# Reshaping a minibinder against a deazaflavin-dependent oxidoreductase

The target is a nitroreductase-family, deazaflavin-dependent oxidoreductase from Spongiibacteraceae: MANYQWFGKVHTFVYRASGGLIGHHLGEHPTALLYTVGAKSGRSRITPVRYYALDDHGIVIIASNNGQTKPPAWWFNIKAQPSFDIRVGRQRQKVRAELISGDRREVLWSQITAINPRTKSYMKTAGREIPVILLRRMADK

The starting binder has 80 residues: SNEEELEELEEDMEYLQEIRMFVMDLGEDFLEEVAEKAGEGLSESEIKYVREVMREFRDLMKEFREEAEEIKRLMAEVLQ

Predicted starting complex, target first:
Amino acid sequence: MANYQWFGKVHTFVYRASGGLIGHHLGEHPTALLYTVGAKSGRSRITPVRYYALDDHGIVIIASNNGQTKPPAWWFNIKAQPSFDIRVGRQRQKVRAELISGDRREVLWSQITAINPRTKSYMKTAGREIPVILLRRMADK
Amino acid sequence: SNEEELEELEEDMEYLQEIRMFVMDLGEDFLEEVAEKAGEGLSESEIKYVREVMREFRDLMKEFREEAEEIKRLMAEVLQ
């Protein structure tokens, strides 16, 4: 499949664009790789997603799809199989996705908007409540 | 079946576009950071680094377009 060549370039670009210029920058656009299975095709997918370190036991991500009205494909993949691997930096780990709702969602959304103001635009253009998801690290067993 | 092949190709296209949109978003964040730092002055090594990152971005956008055209061609073949 042709996917392998451009995929390596995406990985390199993510590494260089998200943290390399200042020398100590790891947090301006922190990115996780989600290792999921395509809900229709059954194909293995590796998807880069910006994450927020707002929980001691996992990472928080949002299904904004850059403000598109339709959620991203990976949202449907993780709903179908909510336990999967992620990679953050050099660490690969298994997580379980949990949709966050209620008051906790509103607190997280406020924190995320403060960190990434572009999310205000995403909410307006999406015209929908954007899912906030905790990827909770699973114990090794 | 042709329906299953078409659904899989459509998912491939959606995945490709999702990756492209992430790369575009990250590229915009990078340029915003560069613009902010440029107000304080960029060293020659920083300027060279920015140029390299933007070259990689443009190369990726070209590859995404080429892959999208290939997927479209495969979809057209299934529909024949």
């Amino acid at each position: 499949m042709a996917n392998y060549q451009w995929f390596g370039k995406v990985h390199t670009f993510v590494y260089r664009a998200s943290g390399g210029l200042i020398g100590h920058h790891l947090g301006e656009h922190p990115t996780a790789l989600l290792y999921t299975v395509g809900a229709k095709s059954g194909r293995s997918r590796i998807t880069p997603v910006r994450y927020y370190a707002l929980d001691d036991h996992g990472i928080v991500i949002i299904a904004s799809n850059n403000g598109q009205t339709k959620p991203p494909a990976w949202w449907f993949n993780i709903k179908a199989q909510p336990s999967f691997d992620i990679r953050v930096g050099r660490q690969r780990q298994k997580v379980r996705a949990e949709l966050i709702s209620g008051d906790r969602r509103e607190v997280l959304w406020s924190q995320i908007t403060a960190i990434n103001p572009r999310t205000k635009s995403y909410m307006k253009t999406a015209g929908r409540e954007i899912p906030v998801i905790l990827l909770r690290r699973m114990a090794d067993k | 079946s042709n329906e299953e092949e078409l659904e899989e190709l459509e998912e491939d296209m959606e995945y490709l576009q999702e990756i492209r949109m992430f790369v575009m978003d990250l590229g915009e964040d990078f340029l915003e950071e560069v613009a902010e730092k440029a107000g304080e002055g960029l060293s020659e090594s920083e300027i060279k680094y920015v140029r390299e990152v933007m070259r990689e971005f443009r190369d990726l956008m070209k590859e995404f377009r080429e892959e999208a055209e290939e997927i479209k061609r495969l979809m057209a073949e299934v529909l024949q």

The site on the target runs from a basic patch (Lys40, Arg43, Arg45), across a hydrophobic helix face (Trp6, Val10, Phe13, Val14), to Arg50 and Arg118. The binder's first helix spans this surface, while its second lies against the target helix.

All structures and binding effects here are computed, not measured. Each mutant is compared with the working design, the best so far, and its replacements carry forward only if it improves on that design.

## Glu11Phe and Ile19Thr

When phenylalanine goes in place of Glu11 and threonine in place of Ile19, the predicted complex is weaker. Glu11 hydrogen-bonds to target Ser41 and the Lys40 backbone and pairs with Arg45, whereas phenylalanine only rests against Arg45. Further along the first helix, Thr19 keeps target Trp6 and Val10 but loses Thr47 and Pro48. Either loss could matter.

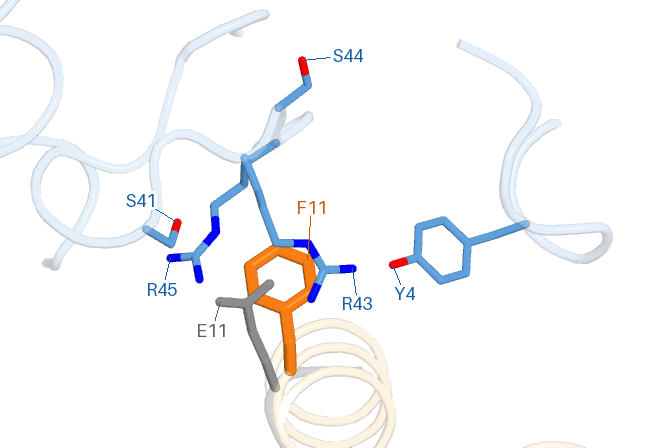
Glu11Phe near target Ser41 and Arg45, with the old binder laid onto the new pose (old side chain gray, new orange, target residues blue). Only one of the repeated predictions is pictured each time, with dashes for its possible hydrogen bonds; the description keeps to bonds found in a majority of the models.

## Glu11Leu and Asp12Ile

Leucine in place of Glu11 and isoleucine in place of Asp12 bring a large loss in predicted affinity. The original acids form salt bridges with target Arg43 and Arg45, which hydrocarbon side chains cannot do. That is a plausible cause, though no reliable bound arrangement emerges to inspect.

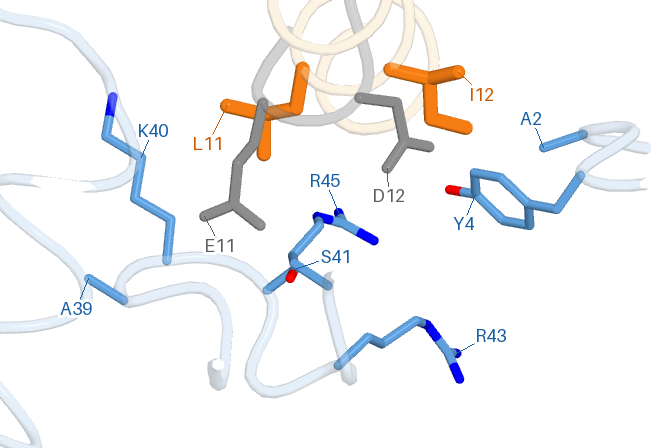
Glu11Leu and Asp12Ile with target Ser41, Arg43 and Arg45.

## Glu18Pro and Phe64Gln

With proline in place of Glu18 and glutamine in place of Phe64, modelled association is strongly disfavored. The mutant cannot be placed with confidence. Proline would remove Glu18's hydrogen bonds to target Ala73 and Trp74 and may kink the first helix, while glutamine offers less hydrophobic surface to target Trp6 and Val10.

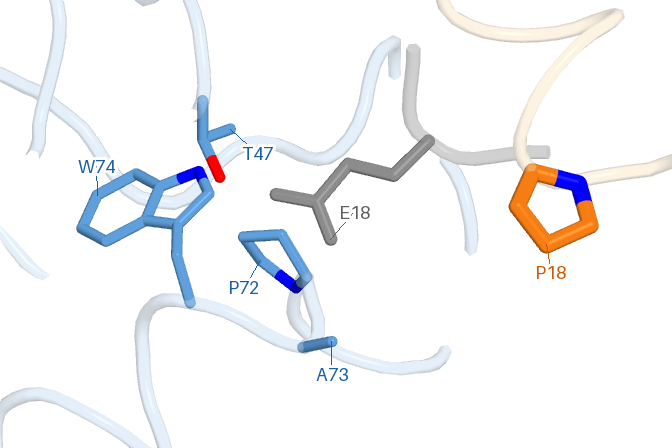
Glu18Pro laid onto the earlier pose, near target Ala73 and Trp74.

## Tyr15Arg and Glu67Gln

So here's the deal with arginine in place of Tyr15 and glutamine in place of Glu67: the mutant is predicted to bind worse. Tyr15's hydrogen bond to the target's Ile46 backbone goes, and the new positive charge sits near target Arg45, suggesting repulsion. Binder Asp12 also loses its salt bridges, although Gln67 settles against target Trp6.

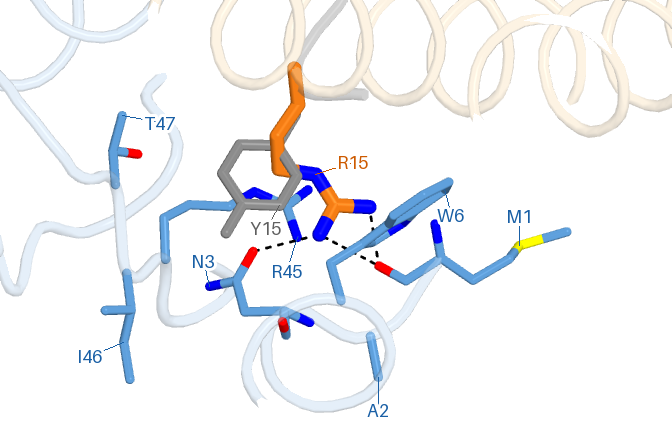
Tyr15Arg beside target Arg45 and Ile46.

## Glu11Asp, Tyr15Lys and Glu32Lys

When aspartate goes in place of Glu11 and lysines in place of Tyr15 and Glu32, the computed complex is far weaker. Its geometry is uncertain, but the lysines occupy positions that faced target Arg45 and Arg118, so charge repulsion is a reasonable suspect. The aspartate's share cannot be separated out.

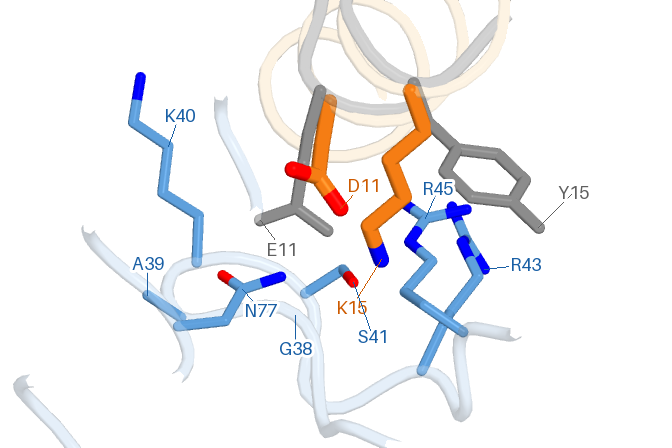
Glu11Asp and Tyr15Lys laid onto the earlier pose, near target Ser41 and Arg45.

## Glu11Gly, Met21Ile and Phe22Glu

Glycine in place of Glu11, isoleucine in place of Met21 and glutamate in place of Phe22 give a loss in computed affinity. Glycine gives up the acid's polar bonds, and Ile21 keeps target Asn66 but loses Gln68. Phe22 nestles among target Val14, Thr31, Pro48 and Val49. Glutamate retains only Pro48, and its charge probably suits this greasy spot poorly.

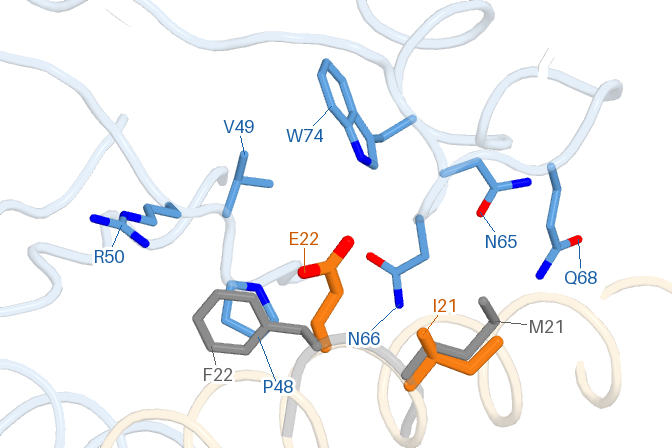
Phe22Glu and Met21Ile near target Pro48, Val49 and Asn66.

## Ile19Val and Glu33Lys

For the binder carrying valine in place of Ile19 and lysine in place of Glu33, predicted association is favored over the working design. The smaller valine still meets target Trp6, Val10 and Pro48. Lys33 touches target Gly27 and replaces an acid near target Glu28, perhaps easing repulsion. Some polar contacts elsewhere disappear, but both replacements carry forward.

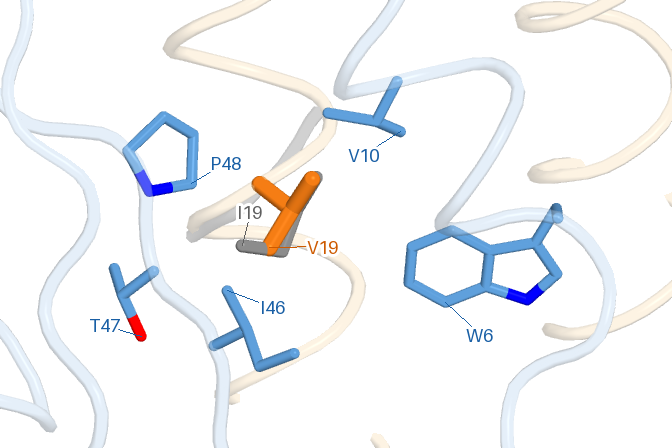
Ile19Val among target Trp6, Val10 and Pro48.

## Phe22Met, Val53Ile and Leu60Val

Put methionine in place of Phe22, isoleucine in place of Val53 and valine in place of Leu60, and the mutant is expected to bind worse. All stay hydrophobic, yet each sheds a target contact: Thr31, Ala17 and Phe13, respectively. Shape seems to matter as well as greasiness.

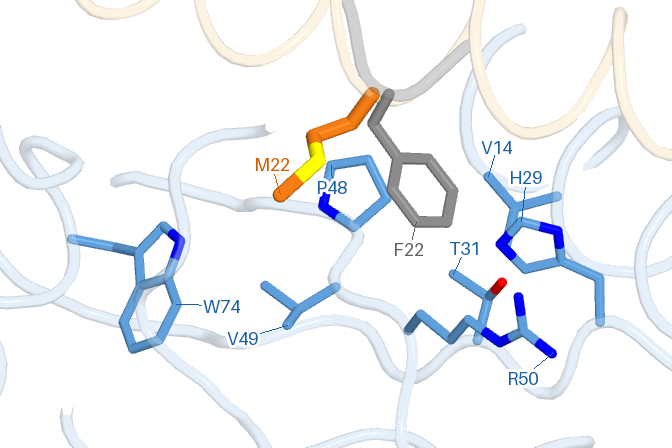
Phe22Met near target Thr31, Pro48 and Val49.

## Leu16Gln, Leu26Gln and Phe30Tyr

When glutamines go in place of Leu16 and Leu26 and tyrosine in place of Phe30, the modelled complex is much weaker. The binder shifts. Position 16 leaves target Trp6, position 26 leaves its seat on target Phe13, Val14 and Ala17, and Tyr30 only grazes target Leu26. The added polarity probably undermines this hydrophobic face.

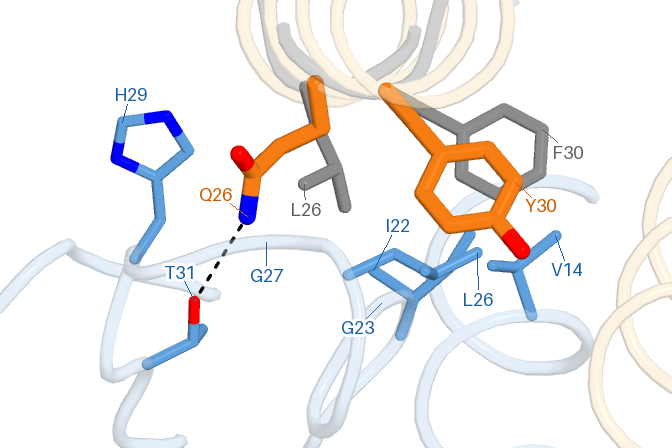
Leu26Gln and Phe30Tyr near target Ile22, Leu26 and His29.

## Arg20Lys and Met21Gln

Lysine in place of Arg20 and glutamine in place of Met21 yield a gain in predicted affinity. The contacts do not explain it: position 20 has no lasting hold on the target either way, and Gln21 merely brushes target Asn66, where methionine lay against Asn66 and Gln68. Both join the working design.

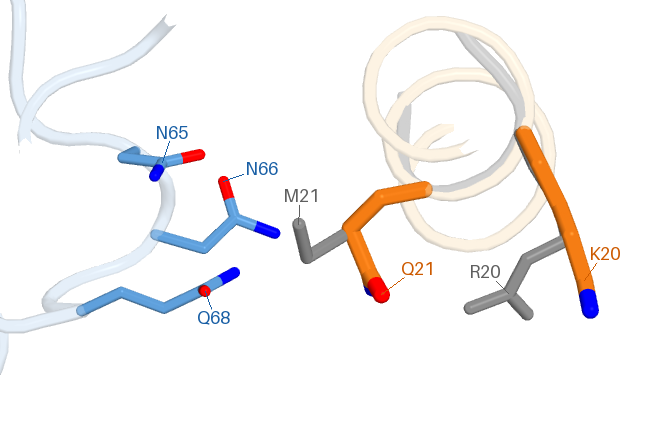
Met21Gln and Arg20Lys with target Asn65, Asn66 and Gln68.

## Leu26Val and Phe57His

With valine in place of Leu26 and histidine in place of Phe57, computed association is on par with the working design. Valine loses target Ala17 and Ser18 but keeps Phe13, Val14 and His29, and histidine's ring still meets target Phe13. Enough packing apparently survives, though neither replacement is kept.

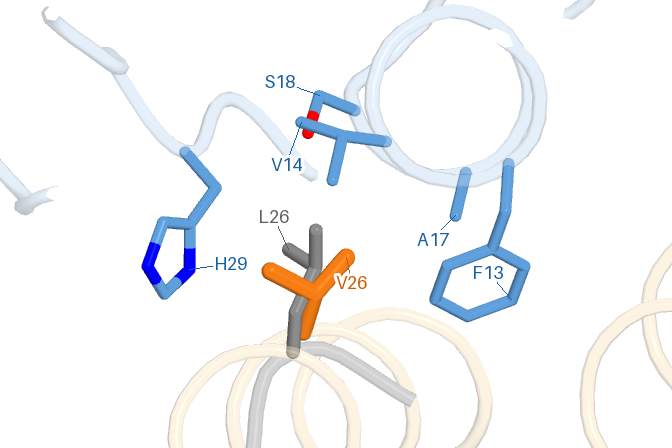
Leu26Val beside target Phe13, Val14 and His29.

## Glu11Asp and Lys33Leu

Here's the deal with aspartate in place of Glu11 and leucine in place of Lys33: predicted binding is worse. Asp11 keeps its bonds to the target's Ser41 and Arg45 side chains but misses the loop backbone. Leucine also forfeits Lys33's hydrogen bond to the backbone of target Glu28, so either change may contribute.

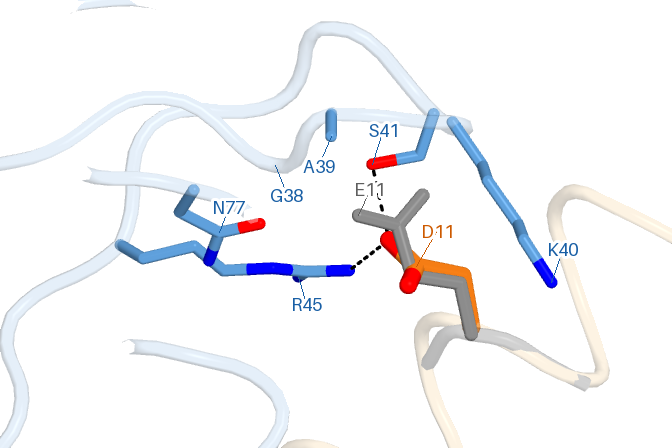
Glu11Asp near target Ala39, Ser41 and Arg45.

## Glu11Val and Val23Ile

When valine goes in place of Glu11 and isoleucine in place of Val23, the predicted complex is far weaker. No dependable binding geometry appears. Valine cannot reproduce the acid's bonds to target Ser41 and Arg45, and the bulkier Ile23 might crowd target Phe13.

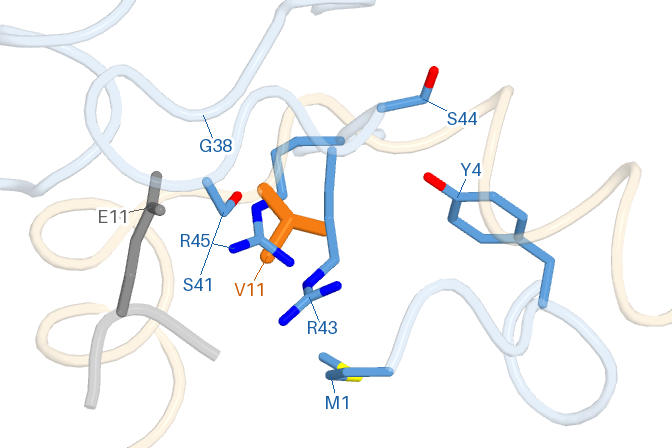
Glu11Val laid onto the earlier pose, near target Ser41 and Arg45.

## Glu11Asp, Glu18Asp and Tyr49His

Aspartates in place of Glu11 and Glu18, with histidine in place of Tyr49, produce a gain in modelled affinity. Asp11 now reaches the backbone of target Ser41 while pairing with Arg45. Asp18 hydrogen-bonds to the target backbone at Trp74 as well as Ala73, suggesting that the shorter acid fits well. On the second helix, His49 preserves the bond to target Arg16's backbone.

Binder Gln21 also gains hydrogen bonds to target Asn66. All three replacements carry forward, but Asp11 appeared in weaker predicted complexes too, so it cannot claim the credit.

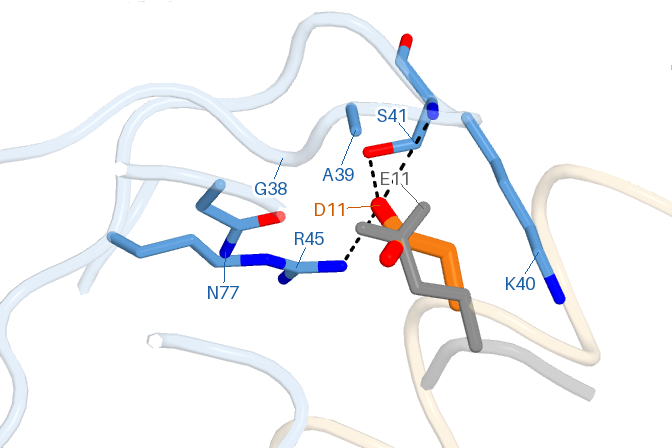
Glu11Asp with target Gly38, Lys40, Ser41 and Arg45.

## Met24Ile, Glu28Leu and Glu63Ile

For the binder carrying isoleucines in place of Met24 and Glu63 and leucine in place of Glu28, predicted association roughly matches the working design. Ile24 stays peripheral. Salt bridges to target Arg118 and Lys9 vanish while packing against both persists, hinting that these particular bridges are dispensable. The working design stands.

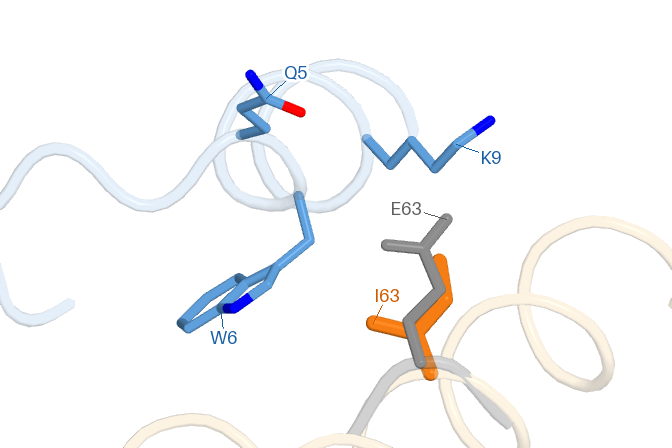
Glu63Ile beside target Trp6 and Lys9.

## Glu7Leu and Met24Ile

Put leucine in place of Glu7 and isoleucine in place of Met24, and the mutant is expected to bind about the same. Before and after, these positions only skim target Lys40 and Asn66, which probably explains the indifference. Neither replacement is kept.

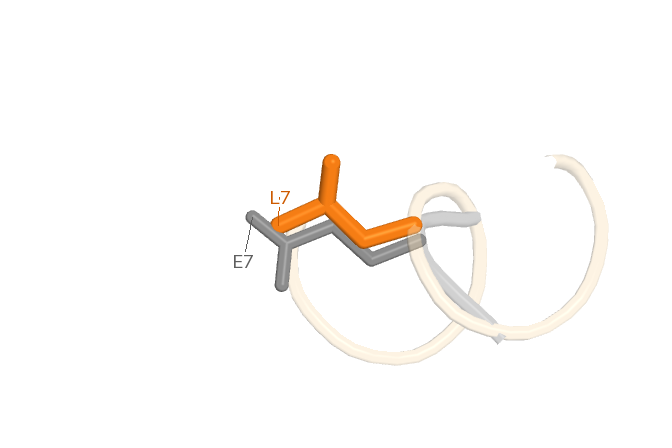
Glu7Leu, with no target residue close enough to draw.

## What this target wants

The best design combines Asp11, Asp18, Val19, Lys20, Gln21, Lys33 and His49, and is predicted to bind far better than the start: SNEEELEELEDDMEYLQDVKQFVMDLGEDFLEKVAEKAGEGLSESEIKHVREVMREFRDLMKEFREEAEEIKRLMAEVLQ

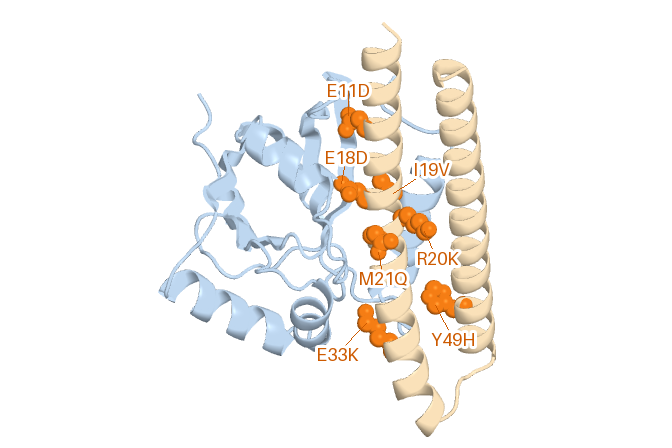
The final complex, with the target pale blue, the binder pale orange and changed side chains as orange spheres.

Because replacements came in groups, the lessons for single positions are inferences. The predictions favor acids at binder positions 11 and 12, facing target Ser41, Arg43 and Arg45. Every mutant without an acid at 11 fares worse. They also favor tyrosine at 15, an acid at 18 that reaches the target's Ala73 and Trp74 backbone, and lysine at 33 near target Glu28. Binder Asp25 and Asp29 pair with target Arg118, but were never varied.

In the middle, the predictions favor well-fitted hydrophobic side chains: binder Phe22 against target Pro48 and Val49, and Leu16, Val19, Leu26, Phe30, Val53, Leu60 and Phe64 along the target helix. Binder positions 7, 24, 28 and 63 look tolerant. The changes to avoid are positive charges facing the target's arginines, polar replacements at the heart of the hydrophobic face, and proline within the first helix.